Engineer: The target is the catalytic subunit of a bacterial molybdopterin synthase: MFSISDTEINKASLEDAVSDQQAGAVVTFDGRVRNHNEGHPVKSLEYQSYESMAEKVGLEIIQEAQQKFDIHQVAAIHRVGHLGIGEAAVVVSVSSSHRADGFKACQYVIDEIKLRVPVWKKEHYVNKDPEWVACHQCAHPHEQDLEQEQEQDHKQDLAHKHDH

The starting binder is a nanobody: EVQLVESGGGLVQPGGSLTLSCAASGSISSFFIMAWYRQAPGKKRELVAGIFNDGGTIYMDSVKGRFTISRDNAKNSVYLQMNSLRAEDTAVYYCAAARNFVRIRSGGPDYWGQGTLVTVSS

This is the structural model for those sequences.
């Protein structure tokens, strides 16, 4: 299951939703709002999304993970709206018999969410006007290198097609 | 491979309206998203609006309610209707196309047009 939520993500409920008596492991990725971006102090974040497309693409990613990896259940939630420092923006939980499959699937799901799901963020900096990060921050040479590196690693590990 | 050509830029008074067009040399339905960016003098290029392959749209906050992005798949064209123009809208406007969303988010779409200048001045 993939959903967009305008309320605080309940990580424990997500982990319960992927529970399976045959699963030996639950792997969770908890992506949180940091207090800095590019050396600038960050006060808060705002996320926006095209929700219906995000849920469609998110479901496709989960179905791909279930086909590619030996896992039981996958659930993910991406938060929208205004978030404070330390709040979870995205949570991915995977249940599996063995931890290796759980880690690989969890990494696949979060990496594909970052590449494919139409969400974007606006960071509210201390003593600075807000900027949308989706275009400008990712176009920075360092940010572009990071995104390209993640895409290349993902393609190597999972042999999937994603344009950068 | 795919070429994007913008037109419709020009000089307009504050409060005026202008329609930008972007003609593609091939089918635009194959792209996940088409977008308009702009770059003001001395500023970074920024996303203005996007239109997804299902017709859904996104806008930056400063243009919501004033700008409308649309598409015509039969003409392989994307449009930006700009109303209630302000001096701060003065920029070179670029059409862009991408096969996945991270390309738009990163400011590195698969294809760019050459740009069309919009000047908002008395």
């Amino acid at each position: 299951m993939f959903s967009i939520s305008d309320t605080e993500i309940n990580k424990a409920s997500l982990e319960d939703a992927v529970s399976d008596q045959q699963a030996g492991a639950v792997v969770t990725f908890d992506g949180r709002v940091r207090n800095h971006n590019e050396g600038h102090p960050v006060k808060s974040l705002e996320y926006q999304s095209y929700e219906s497309m995000a849920e469609k693409v998110g479901l496709e990613i989960i179905q791909e993970a279930q086909q590619k990896f030996d896992i039981h259940q996958v659930a993910a939630i991406h938060r929208v709206g205004h978030l404070g420092i330390g709040e979870a923006a995205v949570v991915v939980s995977v249940s599996s018999s063995h931890r290796a499959d759980g880690f690989k699937a969890c990494q696949y799901v979060i990496d594909e969410i970052k590449l494919r799901v139409p969400v974007w963020k606006k960071e509210h900096y201390v003593n600075k006007d807000p900027e949308w990060v989706a275009c400008h921050q990712c176009a920075h040479p360092h940010e572009q290198d990071l995104e390209q590196e993640q895409e290349q690693d993902h393609k190597q590990d999972l042999a999937h097609k994603h344009d950068h | 491979e795919v070429q994007l050509v913008e037109s419709g830029g020009g000089l307009v008074q504050p409060g005026g309206s202008l329609t930008l067009s972007c003609a593609a040399s091939g089918s635009i339905s194959s792209f996940f998203i088409m977008a308009w960016y702009r770059q003001a003098p001395g500023k970074k290029r920024e996303l203005v609006a996007g239109i997804f392959n299902d017709g859904g749209t996104i806008y930056m906050d400063s243009v919501k309610g004033r700008f409308t992005i649309s598409r015509d798949n039969a003409k392989n064209s994307v449009y930006l209707q700009m109303n209630s123009l302000r001096a701060e809208d003065t920029a070179v406007y670029y059409c862009a196309a991408a096969r996945n969303f991270v390309r738009i988010r990163s400011g590195g779409p698969d294809y760019w047009g050459q740009g069309t200048l919009v000047t908002v001045s008395s």

Where do they meet, numbering each chain sequentially?

Analyst: Binder F32, F52 and D54 cover a patch around target Y50, M53 and V57. Binder I58, F101 and V102 lie along target L115, P118 and W120. All structures and binding effects here are computed, not measured.

Engineer: The first trial is R103F in the binder's CDR3 loop, where the arginine has no stable target contact. Is that a gain, a loss or neutral?

Analyst: A predicted loss. The variant has no reliable pose, and the contacts don't explain why.

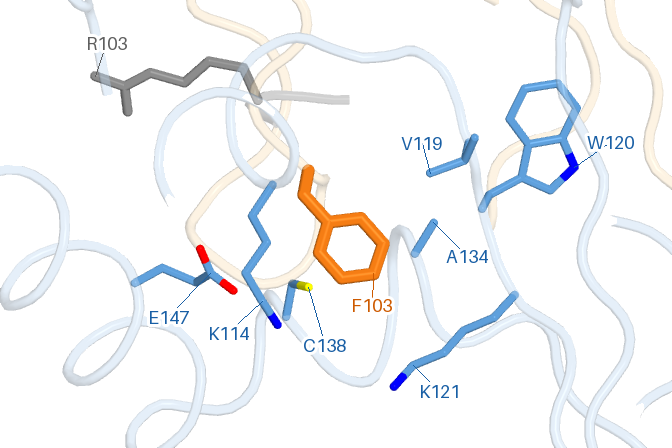
R103F overlaid on the earlier pose, with the old side chain gray, the new one orange and target residues, including K114 and W120, blue. These views use one predicted model apiece and draw its polar contacts as dashes; the text counts only contacts that most of the models share.

Engineer: S106F replaces a CDR3 serine that grazes target A134, C135 and A139. Does binding go down?

Analyst: Yes, it is predicted to fall. No clear pose emerges; perhaps the ring is too bulky here.

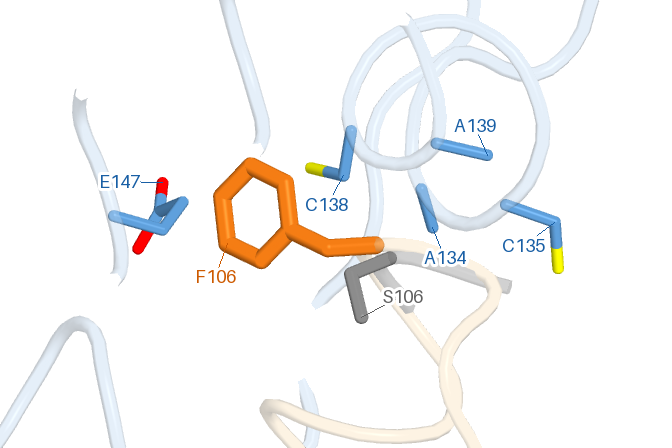
S106F overlaid on the earlier pose, near target A134, C135 and A139.

Engineer: In CDR3, N100 just brushes target L115. Which binds more strongly, N100Y or the best design so far?

Analyst: The variant is predicted to be stronger, and N100Y is kept. The pose shifts, and tyrosine rests against target L115 and R116, probably helped by its longer reach.

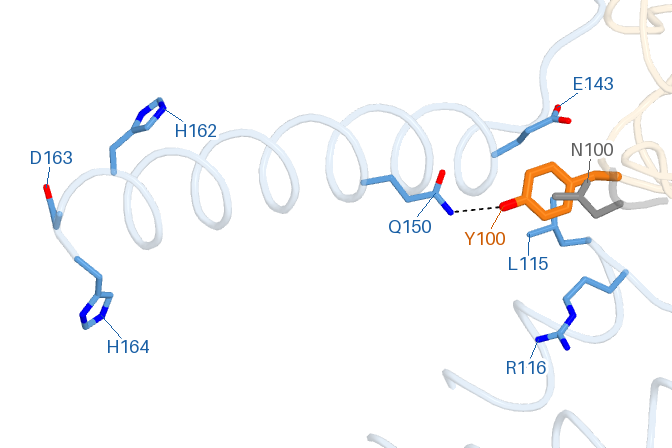
N100Y beside target L115 and R116.

Engineer: Y100S replaces that ring against target L115 and R116 with serine. Is affinity enhanced?

Analyst: No, predicted affinity is greatly diminished, with no dependable pose. Serine is probably too short to keep that packing.

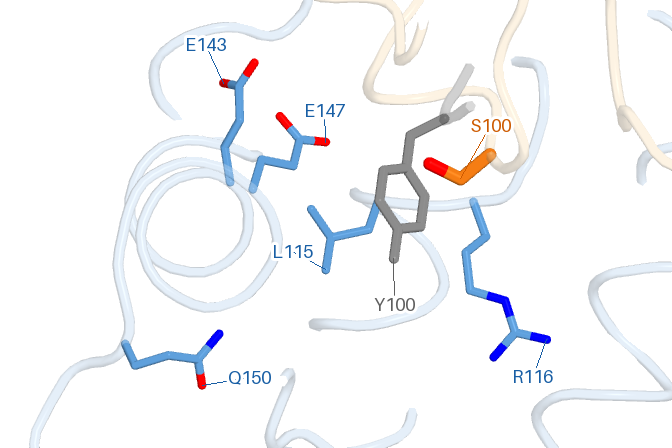
Y100S beside target L115 and R116.

Engineer: Next door, binder F101 lies against target P118 and W120. Does F101P compromise binding?

Analyst: Yes, severely in the prediction, and the pose becomes uncertain. Proline removes the aromatic ring and restricts the backbone, and either could be responsible.

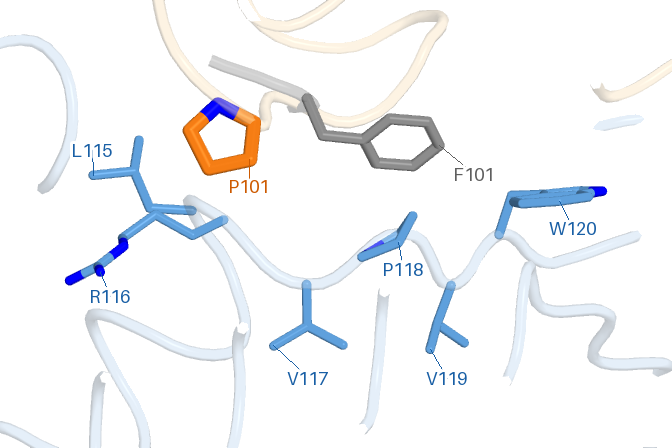
F101P overlaid on the earlier pose, near target P118 and W120.

Engineer: Y100E puts an acid where tyrosine meets target L115 and R116. Is it an improvement?

Analyst: No, predicted binding is neither better nor worse, so Y100 stays. In a shifted pose, glutamate only skims those residues. Attraction to the positive R116 may offset the lost packing, though no salt bridge appears.

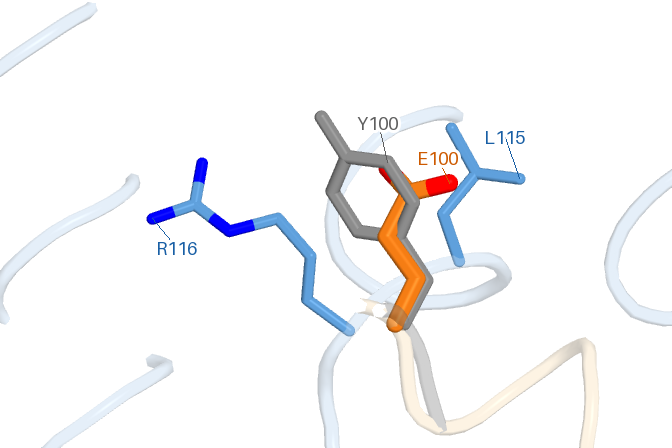
Y100E beside target L115 and R116, with the old binder overlaid on the new pose.

Engineer: G108R replaces a CDR3 glycine with no lasting target contact. Gain, loss or neutral?

Analyst: A computed gain, and G108R is carried forward. The pose moves, but arginine finds no steady partner either, so the contacts leave this unexplained.

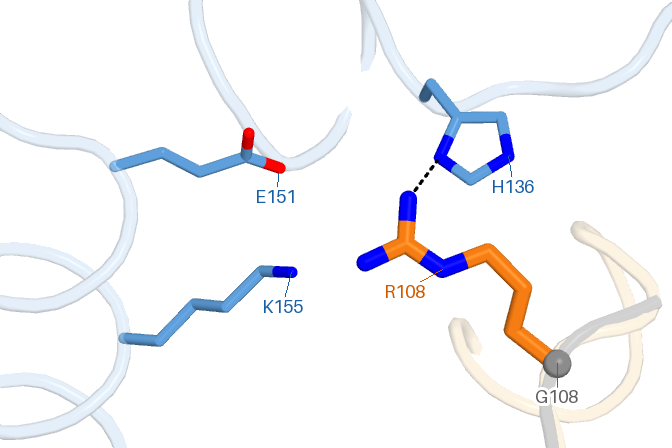
G108R with target H136, E151 and K155, in the new pose.

Engineer: In CDR1, F32 sits against target M53 and V57. Does binding drop after F32V?

Analyst: Yes, predicted binding drops sharply. The binder shifts, and valine holds no stable contact. It is hydrophobic too, but apparently too short to reach that target helix.

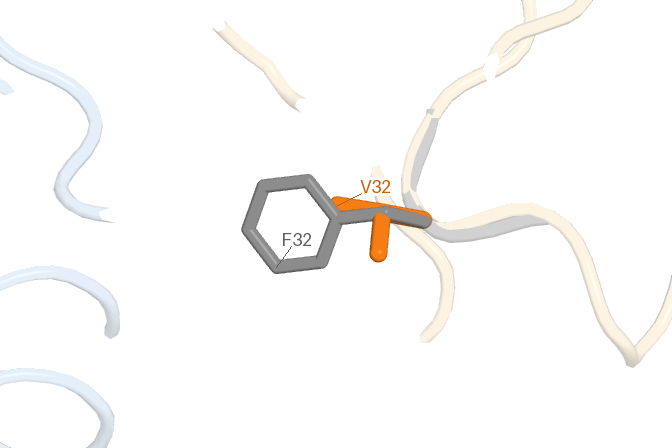
F32V in the new pose, with no target residue close enough to draw.

Engineer: In CDR2, D54 hydrogen-bonds to target Y50 and nestles against Y50 and M53. How does D54E rank against the best design so far?

Analyst: The best design so far is predicted to bind far more strongly. The variant cannot be placed reliably. Since the charge is unchanged, the extra methylene probably spoils a close fit.

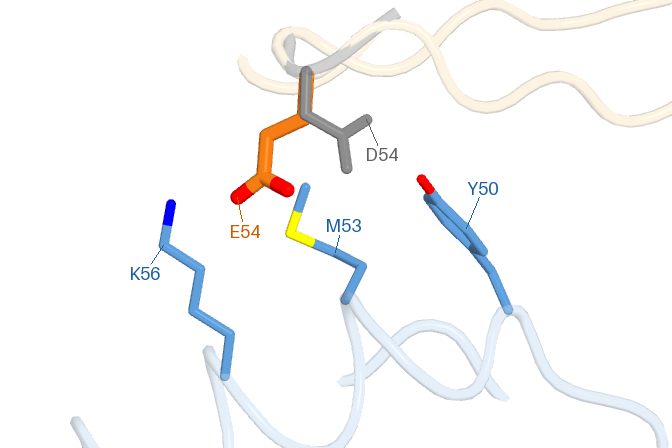
D54E overlaid on the earlier pose, near target Y50, M53 and K56.

Engineer: Also in CDR2, G56 lightly touches target Y50. Does G56V enhance affinity?

Analyst: No, computed affinity is much lower, with no convincing pose. Valine may crowd Y50, or the loop may need a backbone shape that glycine adopts more easily.

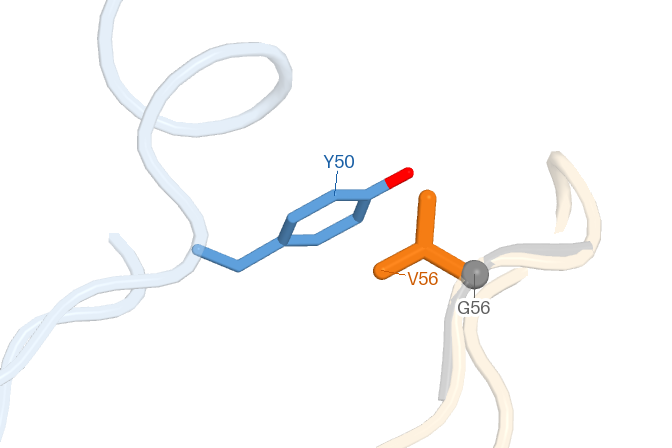
G56V overlaid on the earlier pose, near target Y50.

Engineer: D54L puts a hydrophobic side chain where aspartate bonds to target Y50 and touches M53. Does that compromise binding?

Analyst: Yes, the predicted loss is large, and the pose is unresolved. Leucine's side chain cannot make that hydrogen bond. Together with D54E, this suggests that both polarity and length matter.

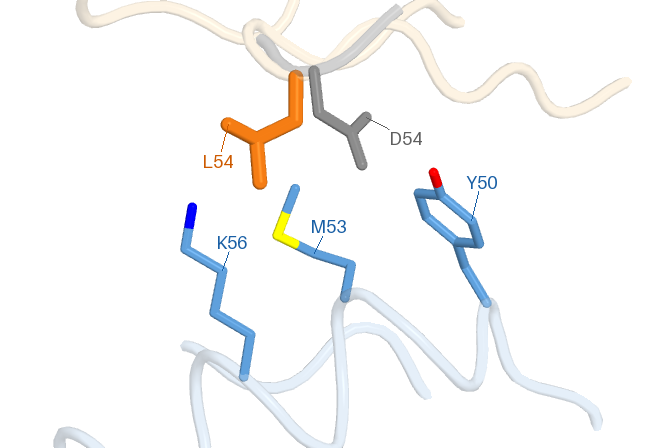
D54L overlaid on the earlier pose, near target Y50, M53 and K56.

Engineer: In CDR3, V102 leans on target L115, and their backbones share a hydrogen bond. Is V102R an improvement?

Analyst: Yes, a predicted improvement, and it is kept. Arginine preserves both L115 interactions, packs against target E149 and Q152, hydrogen-bonds to the Q152 backbone and forms a salt bridge with D153. As the pose shifts, binder R103 meets target D153 and forms a salt bridge with D157, while binder R108 meets target Q150. A long, positive side chain plausibly suits this acidic stretch.

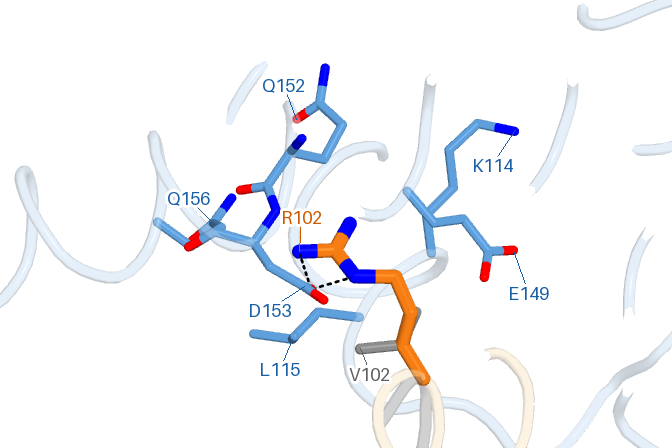
V102R with target L115, E149, Q152 and D153, in the new pose.

Engineer: In CDR3, R105 now hydrogen-bonds to the backbones of target K114 and V119, lies on W120 and forms a salt bridge with E149. Is R105M a gain, a loss or neutral?

Analyst: A predicted gain, making this the best design so far. Methionine retains only the W120 packing. The pose shifts, and binder R102 loses its links to target Q152 and D153. An uncharged side chain may be cheaper to bury against tryptophan, enough to outweigh the lost polar contacts.

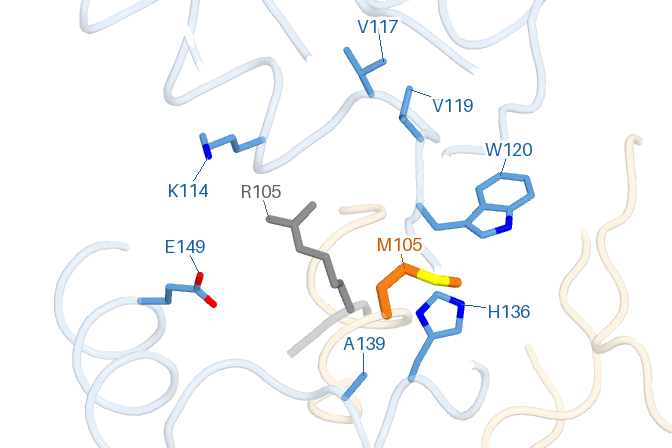
R105M beside target K114, V119, W120 and E149.

Engineer: M105I swaps that methionine on target W120 for isoleucine. Does binding go down?

Analyst: No, it is expected to stay level, and M105 remains. Isoleucine also meets W120 in a shifted pose, suggesting that hydrophobic character matters more here than exact shape.

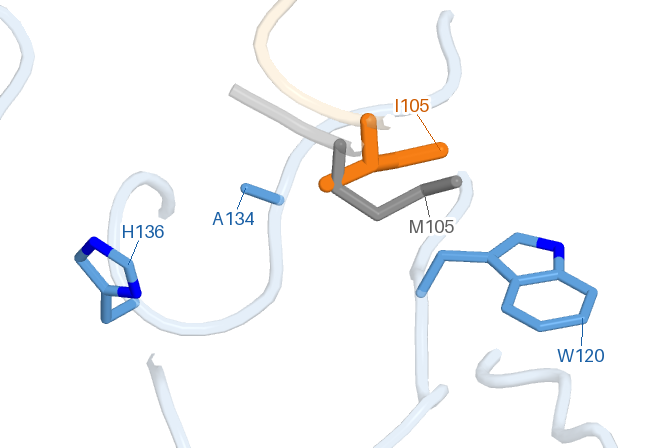
M105I beside target W120, A134 and H136.

Engineer: Binder R103 now only grazes target Q150. Which binds more strongly, R103S or the best design so far?

Analyst: Neither; they look equivalent in the predictions, so R103 stays. The pose moves, and serine has no persistent contact. Arginine seems dispensable here, so the R103F loss may reflect the phenylalanine itself or that earlier design's context.

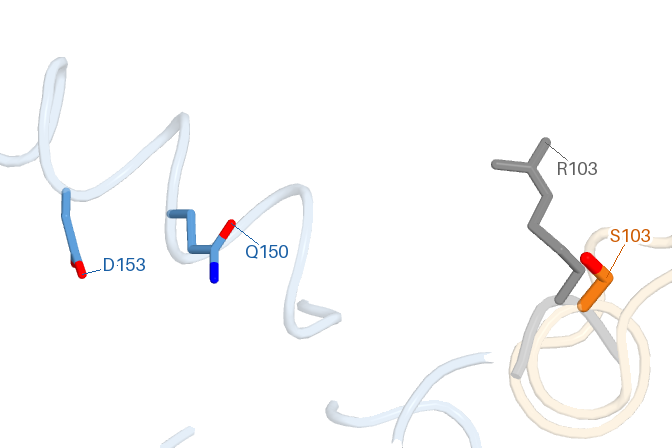
R103S beside target Q150 and D153.

Engineer: Binder R108 also just brushes target Q150. Does R108A enhance affinity?

Analyst: No, modelled affinity is comparable, and R108 is retained. The pose shifts, and alanine makes no steady contact. The earlier gain may therefore owe more to replacing a flexible glycine than to adding charge. Binder R102 also gains a salt bridge with target E143, which could mask a loss.

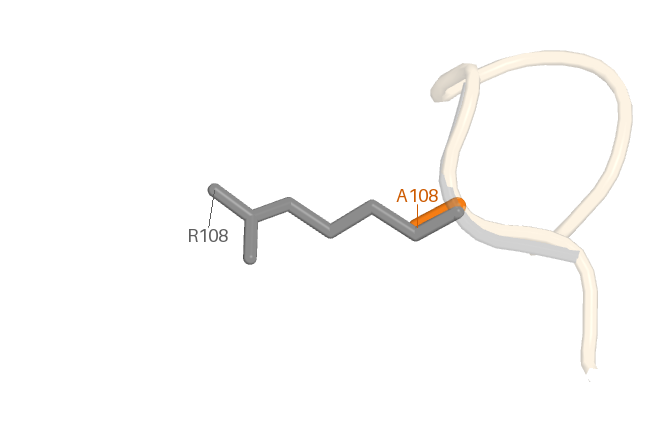
R108A in the new pose, with no target residue close enough to draw.

Engineer: Which design ranks best overall?

Analyst: N100Y+V102R+R105M+G108R, which has a confidently modelled interface and is predicted to bind far better than the start: EVQLVESGGGLVQPGGSLTLSCAASGSISSFFIMAWYRQAPGKKRELVAGIFNDGGTIYMDSVKGRFTISRDNAKNSVYLQMNSLRAEDTAVYYCAAARYFRRIMSGRPDYWGQGTLVTVSS

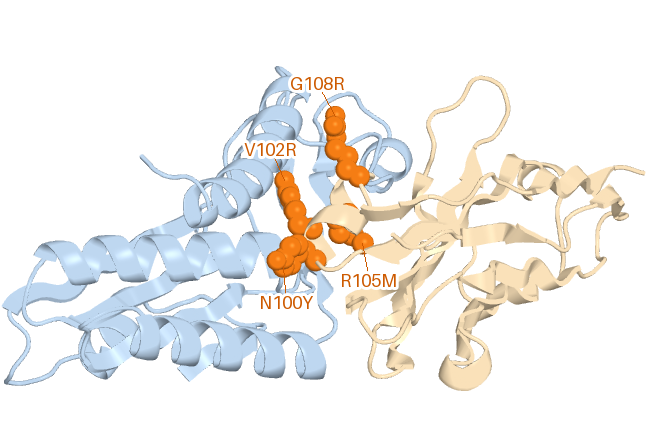
The whole final complex, with the target pale blue, the binder pale orange and side chains that differ from the start as orange spheres.

Engineer: What does this target want from a binder?

Analyst: The predictions favor aromatic packing, with binder F32 on target M53 and V57, and binder F101 on target P118 and W120. Binder F52 and I58 add packing, though no trial varies them. Around target Y50, the favored arrangement is a short, hydrogen-bonding aspartate at binder position 54 and glycine at 56.

In CDR3, the backbones of F101 and R102 hydrogen-bond to that of target L115. The predictions favor tyrosine or glutamate at binder position 100, beside target L115 and R116; arginine at 102, which ends up in a salt bridge with target E149; and hydrophobic methionine or isoleucine at 105, against target W120. Binder positions 103 and 108 look more forgiving, accepting serine and alanine respectively.

They disfavor shrinking the binder's side chain to valine at 32 or serine at 100, placing proline at 101, lengthening D54 or making it nonpolar, adding valine at 56, and putting phenylalanine at 103 or 106.